The target was the uncharacterized protein MJ0859 from Methanocaldococcus jannaschii: MNIMRIPRLYVENAEKHEGRKVVIENGGKVIKFLDKDEEYEGDGKVLYQVIYDDFDNYVLMGTVTKDMIIEYEVGGVRQITYIKKGTKLLEIPAEGYKVYPIVDFGCRILGGHRIAALQSRKGDIRFVNTPVNGIVLFLKEVPAKRENYVFYILPEEEIKFEEE

The starting design was a 77-residue minibinder: SPNRFVPEAEAREILRENRDELRALHEQGVSHEQMKAAVRQMFEDKGVDLTEDQLDLGVELVDAAFDNGEDDEFFNN

A model of the two together, with the target as the first chain:
């Protein structure tokens, strides 16, 4: 239905940073976006674009390793989410013979909502529900013998700043 | 690219398997970089090549768990 673009991920202290940049002030509010060739002179913190599909490189044991900004575009509406280093995410696995994600990255979810359907080899259907309100930051497709996904959820109580 | 994906439960298990070594290193007061090298090897032995940022965070979490007496909860949850 809605056109979904690949989100843009920006992190502090990126090892390679030949892409776009974002400047944030204290607390994660975006001051401006910069193209790769633009320089910034000021007191804001510069975050550097990295590959969004590498999101899980910036998480260990559910904890975010770097300050980050994720720029989602859902239905032509831009959504900016700030995630501070040390934020504890909820990792929800979904594994089965067939896995049908019901929600995708950038979606807001409410506790008790179904986020995936699991189908057994015999055709039985079960559901994975989120236990919390929050935002789906990333959906990882894990190489495995059976279909295997991990939802990375930013719990609502960890949301510090958002802009549209 | 290197395999850096590790679910939370797997990362906890790798650290738990090495809890006695991690405790000994912590009590010895090894440097952050020495602890990092140990943690890196523990994950590499399982085919996981963590980033420098993941290793830095991992060491911080392990050291905090021992410093705060929360290591039982940390390694088992």
């Amino acid at each position: 239905m809605n056109i979904m673009r690949i989100p843009r991920l920006y992190v502090e202290n990126a090892e390679k940073h030949e892409g776009r940049k974002v400047v944030i002030e204290n607390g994660g509010k975006v001051i401006k976006f910069l193209d790769k060739d633009e320089e910034y002179e000021g007191d804001g913190k510069v975050l550097y674009q990295v590959i969004y599909d590498d999101f899980d490189n910036y998480v260990l044991m559910g904890t975010v390793t770097k300050d980050m900004i994720i720029e989602y575009e859902v239905g032509g509406v831009r959504q900016i989410t700030y995630i501070k280093k040390g934020t504890k995410l909820l990792e929800i696995p979904a594994e089965g013979y067939k896995v049908y994600p019901i929600v995708d990255f950038g979606c807001r979810i409410l506790g008790g909502h179904r986020i995936a359907a699991l189908q057994s080899r015999k055709g039985d259907i079960r559901f994975v529900n989120t236990p919390v309100n929050g935002i789906v930051l990333f959906l990882k497709e894990v190489p495995a013998k059976r279909e295997n996904y991990v939802f990375y959820i930013l719990p609502e109580e960890e949301i510090k700043f958002e802009e549209e | 690219s290197p395999n850096r994906f590790v679910p939370e439960a797997e990362a906890r298990e790798i650290l738990r398997e090495n809890r006695d070594e991690l405790r000994a290193l912590h009590e010895q007061g090894v440097s952050h970089e020495q602890m990092k090298a140990a943690v890196r090897q523990m994950f590499e032995d399982k085919g996981v090549d963590l980033t420098e940022d993941q290793l830095d965070l991992g060491v911080e979490l392990v050291d905090a768990a021992f410093d705060n007496g929360e290591d039982d909860e940390f390694f088992n949850n």

The site centered on the target's stretch from Asp56 to Lys66, where a loop presented the hydrophobic Leu60 and Met61. The binder's first helix gathered around that methionine, and its third helix lay along the loop. Nearby, the binder's Phe5 reached a patch on the target's strands made of Lys140, Val142 and Val150. Every structure and binding outcome here was computed, not measured.

## Mutant 1: Glu8Lys

The predicted interface score for Glu8Lys was far worse than that of the starting design. In the binder's first helix, Glu8 had rested on the target's Met61, formed a salt bridge with its Lys88 and made a backbone hydrogen bond to its Glu91. Lysine might have suited the negative Glu91, but it probably repelled Lys88. That remained an inference, since the mutant could not be placed reliably on the target.

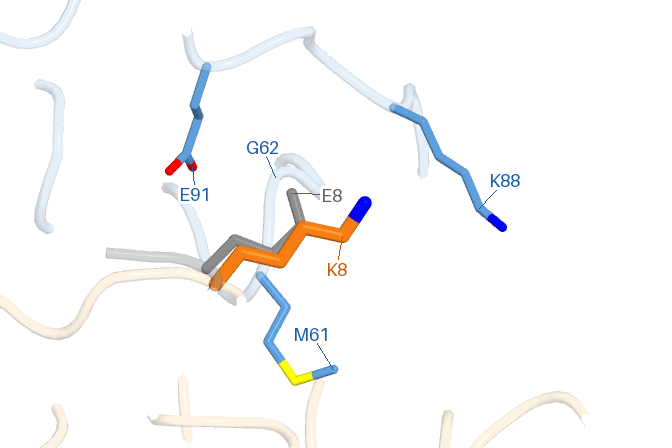
Glu8Lys, with the old side chain in gray, the new one in orange, and the target's Met61, Lys88 and Glu91 in blue. These views use one predicted model apiece and draw its polar contacts as dashes; the discussion ignores those that don't recur across predictions.

## Mutant 2: Asp63Asn

Against the current lead, still the starting design, Asp63Asn roughly tied on predicted affinity and was not kept. Neither side chain at this third-helix position had a steady partner on the target, so its charge seemed to matter little.

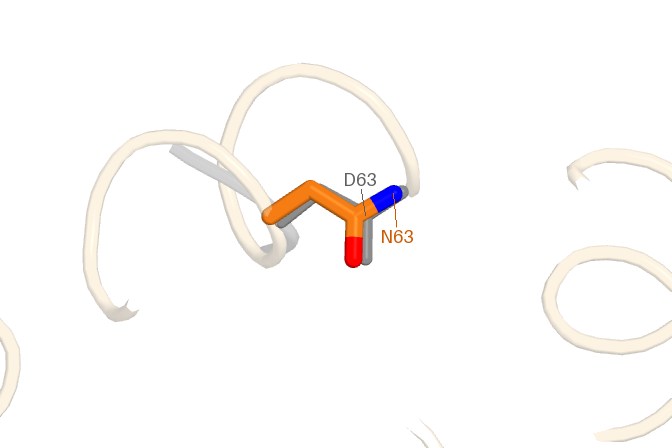
Asp63Asn, with no target residue close enough to be drawn.

## Mutant 3: Phe5Tyr

With Phe5Tyr, predicted binding went down. In the binder's opening loop, the new ring still lay against the target's Lys140, Val142 and Val150, but no longer against its Asp56. Elsewhere, the binder's Glu8 lost its backbone hydrogen bond, while Glu60 gained a salt bridge to the target's Lys85. Tyrosine adds only a hydroxyl, which may have been too polar or bulky for this patch.

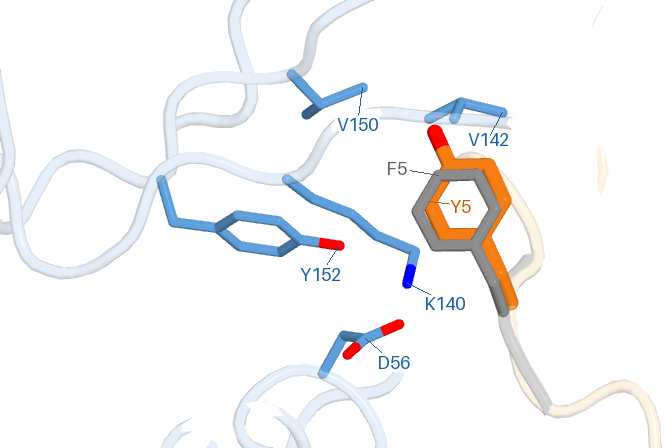
Phe5Tyr beside the target's Asp56, Lys140, Val142, Val150 and Tyr152.

## Mutant 4: Phe5Lys

The computed score for Phe5Lys was far worse than the current lead's. The ring that had covered the target's Val142 and Val150 was gone, and no dependable bound arrangement emerged. A flexible, charged chain was presumably a poor cover for two valines, especially beside the target's positive Lys140.

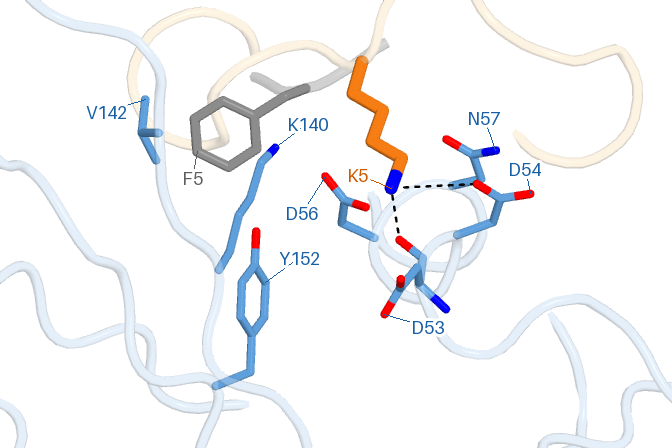
Phe5Lys among target residues including Asp56, Lys140, Val142 and Tyr152.

## Mutant 5: Phe5Gly, Thr51Tyr, Leu57Ser, Phe74Trp

The mutant combining Phe5Gly, Thr51Tyr, Leu57Ser and Phe74Trp lost heavily to the current lead on predicted affinity. All four positions had touched the target: Phe5 at its strand patch, Thr51 at its Asn57, Leu57 at its Thr63 and Thr65, and Phe74 at its Met61. The new complex was too uncertain to interpret. Removing hydrophobic side chains at binder positions 5 and 57 was a plausible cause, though no single substitution could be blamed.

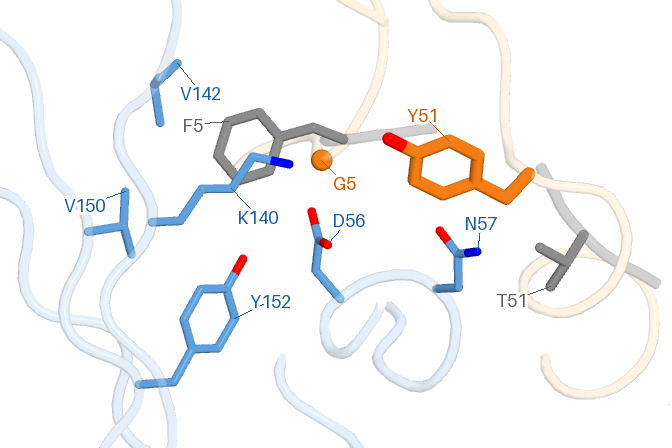
Phe5Gly and Thr51Tyr with the target's Asp56, Asn57, Lys140, Val142 and Val150.

## Mutant 6: Glu21Arg, Leu57Val, Phe74Leu, Asn77Gly

With Glu21Arg, Leu57Val, Phe74Leu and Asn77Gly together, modelled binding went up, and this mutant became the current lead. In the third helix, the smaller Val57 preserved leucine's contacts with the target's Thr63 and Thr65. In the fourth, Leu74 only grazed the target's Met61, where phenylalanine had packed. Binder positions 21 and 77 made no lasting contact, and the binder's Arg4 and Gln54 stopped leaning on the target's Asn57. These contacts did not explain the gain, which belonged to the four substitutions as a group.

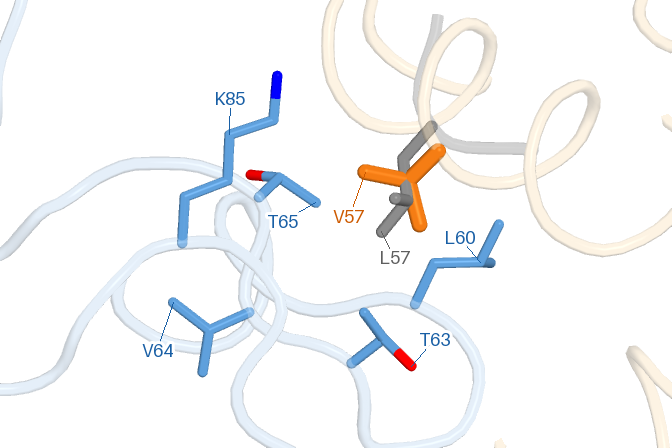
Leu57Val near the target's Leu60, Thr63, Val64, Thr65 and Lys85.

## Mutant 7: Val39Ile, Asp49Asn

The predicted score for Val39Ile with Asp49Asn was better than the current lead's, and both were carried forward. Neither position, one in the second helix and one in the following loop, touched the target steadily before or after. Fuller packing within the binder or the loss of a negative charge might have helped, but the contacts offered no explanation.

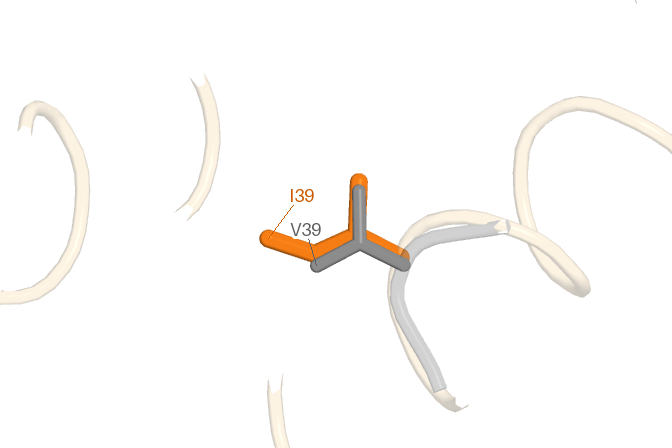
Val39Ile, with no target residue near enough to appear.

## Mutant 8: Asp53Ser

Asp53Ser won narrowly on predicted affinity and became the current lead. Early in the third helix, aspartate had formed a salt bridge with the target's Lys66. Serine gave that up, stayed against the lysine and hydrogen-bonded to the target's Thr65. The binder's Thr51 settled against the target's Asn57 and bonded to its backbone in place of Gln54, while the binder's Glu60 paired with the target's Lys85. An exposed salt bridge is often worth little in water, so the new contacts may have just outweighed the old.

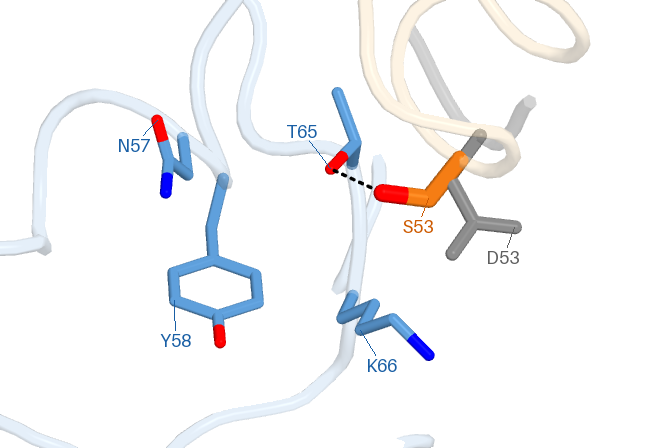
Asp53Ser beside the target's Asn57, Tyr58, Thr65 and Lys66.

## Mutant 9: Glu8Lys, Ser53Asp, Glu60Asp, Glu70Asp

With Glu8Lys, Ser53Asp, Glu60Asp and Glu70Asp, expected binding fell sharply. Lys8 still touched the target's Met61, and Asp53 traded the hydrogen bond to its Thr65 for the old salt bridge. The shorter Asp60 lost the target's Lys85, while binder position 70 had no steady contact either way. Glu8Lys was the likeliest culprit, given its effect alone. However, Glu8 had no salt bridge to the target's Lys88 in the current lead, so breaking that pair could not be the reason here.

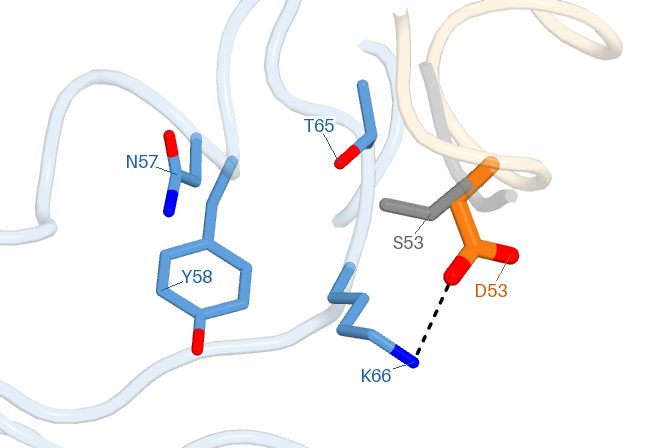
Ser53Asp with the target's Asn57, Tyr58, Thr65 and Lys66.

## Mutant 10: Asn3His, His32Phe, Ser53Asp, Asp63Asn

Together, Asn3His, His32Phe, Ser53Asp and Asp63Asn gave a worse computed score than the current lead. His3 packed against and hydrogen-bonded to the target's Asn57, which asparagine had only brushed, while binder positions 32 and 63 stayed out of the interface. Asp53 recovered its salt bridge, but the contacts that had arrived with serine disappeared. That reversal probably accounted for part of the decline.

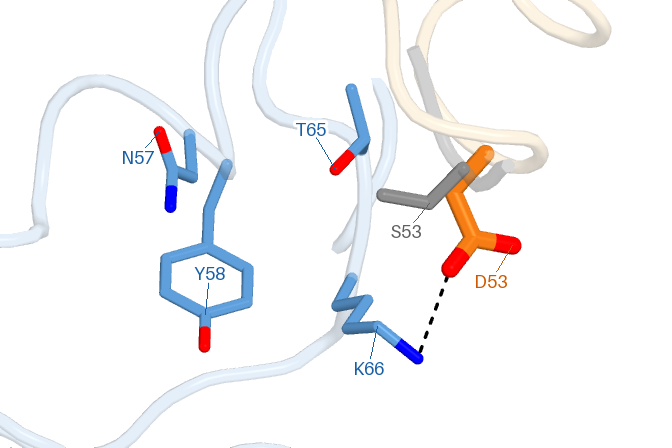
Ser53Asp near the target's Asn57, Tyr58, Thr65 and Lys66.

## Mutant 11: Arg19Lys, Arg21Glu, Gln28Ala, Leu74Phe

The mutant carrying Arg19Lys, Arg21Glu, Gln28Ala and Leu74Phe lost to the current lead on predicted affinity. The three first-helix positions had no stable target contacts, and Phe74 regained its packing against the target's Met61. The binder's Arg12 also came near the target's Lys88, a possible repulsion. The cause was unclear, but more contact with the methionine did not guarantee a better design.

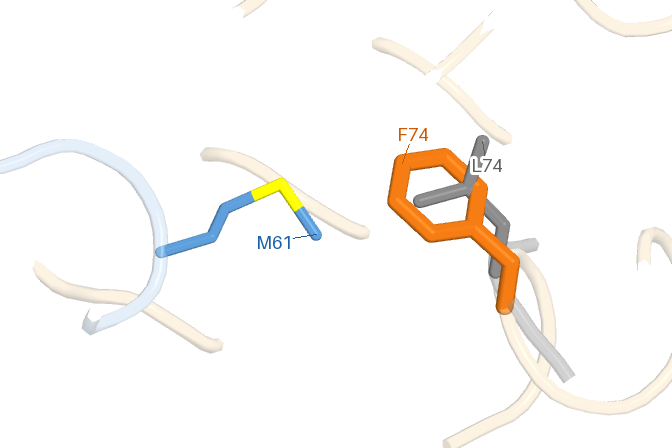
Leu74Phe beside the target's Met61.

## Mutant 12: Asn3Ser

With Asn3Ser, predicted binding essentially stayed put, and so did the current lead. Both small polar side chains in the opening loop merely skimmed the target's Asn57, apparently leaving little to gain or lose.

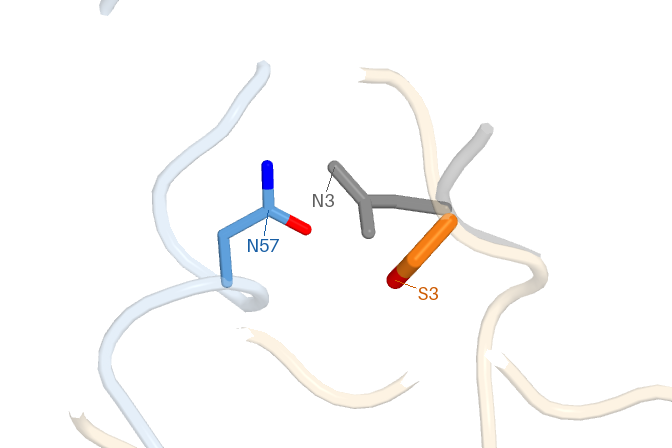
Asn3Ser beside the target's Asn57.

## Mutant 13: Arg12Tyr, Leu15Met

The computed score for Arg12Tyr with Leu15Met was slightly worse than the current lead's. Both first-helix positions still pressed on the target's Met61, and Tyr12 added a hydrogen bond to its Lys88. The contacts did not account for the small loss, although ordering a flexible methionine might have carried a cost.

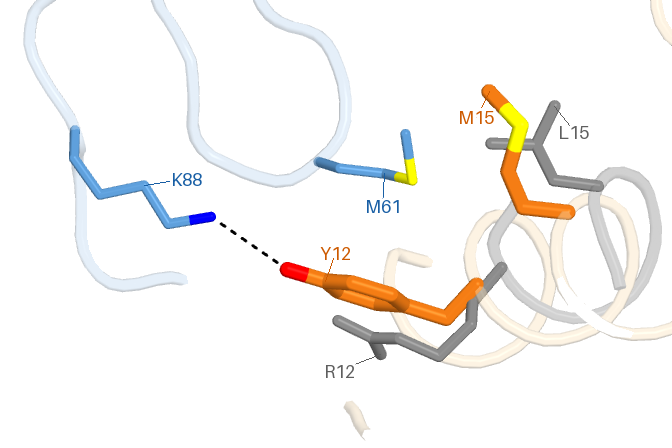
Arg12Tyr and Leu15Met with the target's Met61 and Lys88.

## Mutant 14: Glu60Asp

Glu60Asp about tied with the current lead on modelled affinity and was not retained. Shortening this third-helix side chain by one carbon removed its salt bridge with the target's Lys85. That pair therefore seemed dispensable, and its loss was unlikely to explain mutant 9.

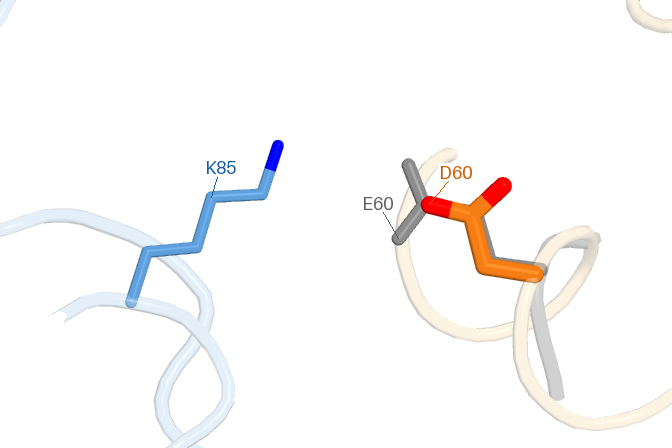
Glu60Asp beside the target's Lys85.

## Mutant 15: Val57Ser

With Val57Ser, predicted binding dropped steeply. Valine had sat against the target's Thr63 and Thr65, whereas serine reached only Thr65. New contacts elsewhere, including the binder's Leu61 against the target's Met61, did not compensate. Threonine has a methyl group as well as a hydroxyl, and this pair seemed to need the nonpolar cover that leucine and valine had both supplied.

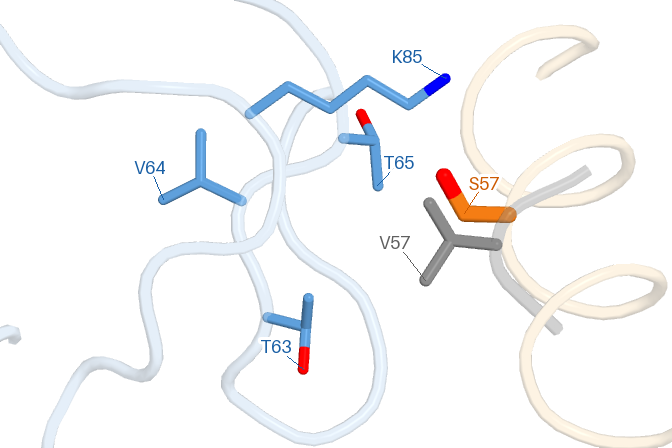
Val57Ser with the target's Thr63, Val64, Thr65 and Lys85.

## Mutant 16: Thr51Leu

The predicted score for Thr51Leu was about equal to that of the current lead, which stood. In the loop before the third helix, leucine still touched the target's Asn57 but had no hydroxyl to bond to its backbone. The binder's Gln54 took up that bond and Ser1 also bonded to the asparagine, perhaps offsetting the loss.

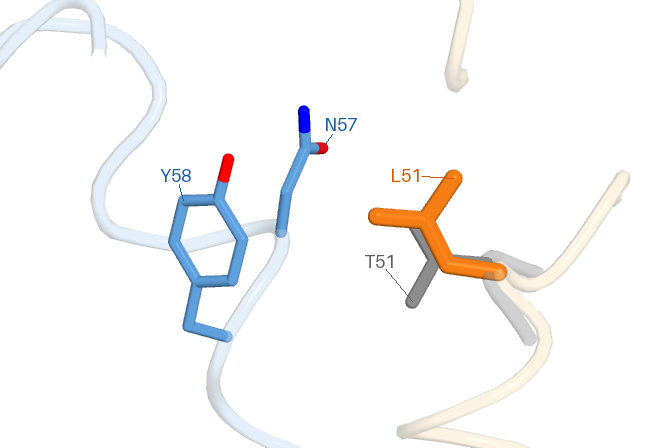
Thr51Leu near the target's Asn57 and Tyr58.

## Mutant 17: Ser53Glu, Gly58Leu

Against the current lead, Ser53Glu with Gly58Leu lost by a wide margin on predicted affinity. Glu53 gave up serine's bond to the target's Thr65, formed a salt bridge with its Lys66 and bonded to its Asn13, but approached its negative Glu12. Leu58 pressed on the target's Leu60, which glycine had scarcely met. The binder shifted, and Phe5 lost the target's Lys140, Val142 and Val150. Extra bulk on the third helix, from either substitution or both, probably levered the ring off its patch.

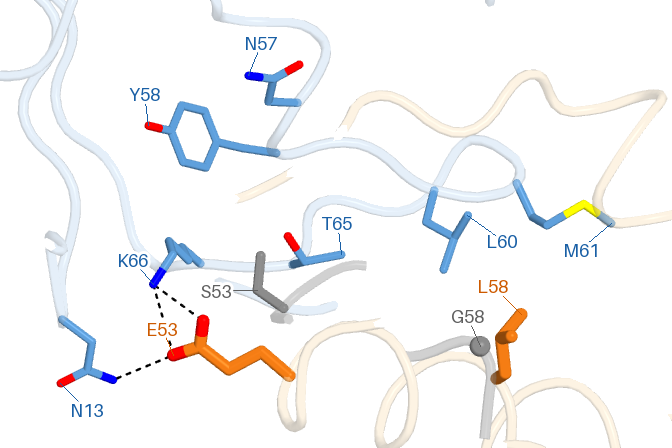
Ser53Glu and Gly58Leu among target residues including Asn13, Leu60, Thr65 and Lys66.

## Mutant 18: Thr51Ser

With Thr51Ser, expected binding hardly moved, and threonine was kept. Serine preserved the hydrogen bond to the backbone of the target's Asn57 but no longer packed against that residue, while the binder's Arg4 now did. Together with the leucine result, this suggested a tolerant position.

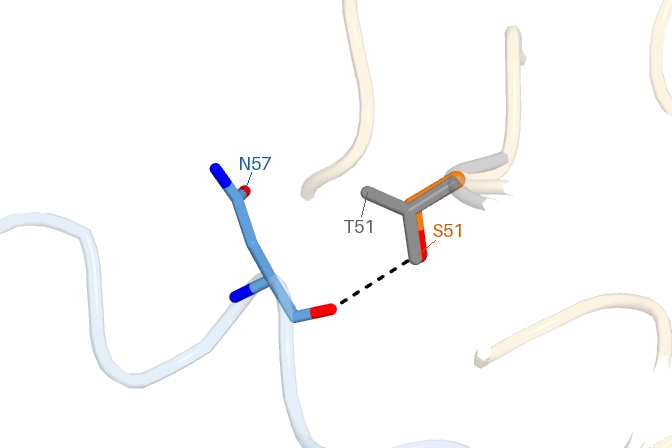
Thr51Ser beside the target's Asn57.

## The overall best design

The best design was mutant 8, predicted to bind far better than the start: SPNRFVPEAEAREILRENRDRLRALHEQGVSHEQMKAAIRQMFEDKGVNLTESQLDVGVELVDAAFDNGEDDELFNG

It carried Glu21Arg, Val39Ile, Asp49Asn, Asp53Ser, Leu57Val, Phe74Leu and Asn77Gly.

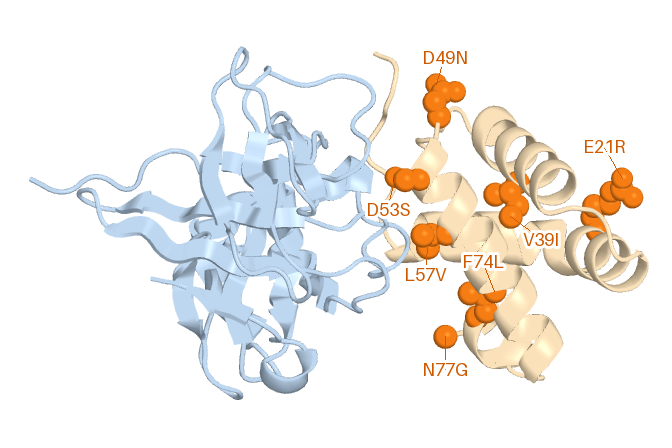
The whole final complex, with the target in pale blue, the binder in pale orange and the side chains that differ from the start as orange spheres.

So what did this target want from a binder? The predictions favored two nonpolar anchors: phenylalanine at binder position 5, against the target's Lys140, Val142 and Val150, and an aliphatic residue such as valine at position 57, against its Thr63 and Thr65. They also favored glutamate over lysine at position 8, which joined the binder's Ala11, Arg12 and Leu15 around the target's Met61. A small hydroxyl at position 53, bonding to the target's Thr65, had a slight edge over aspartate. The binder's Gln54 bonded to the target's backbone at Asp56 and Val59, although it was never varied.

Binder positions 3, 51, 60 and 63 tolerated the single substitutions tried. The changes to avoid, by these predictions, were a hydroxyl or a positive charge at position 5, lysine at 8, a small polar residue at 57, and larger side chains at 53 and 58 together. Keeping the anchors seated appeared to matter more than adding hydrogen bonds or salt bridges around them.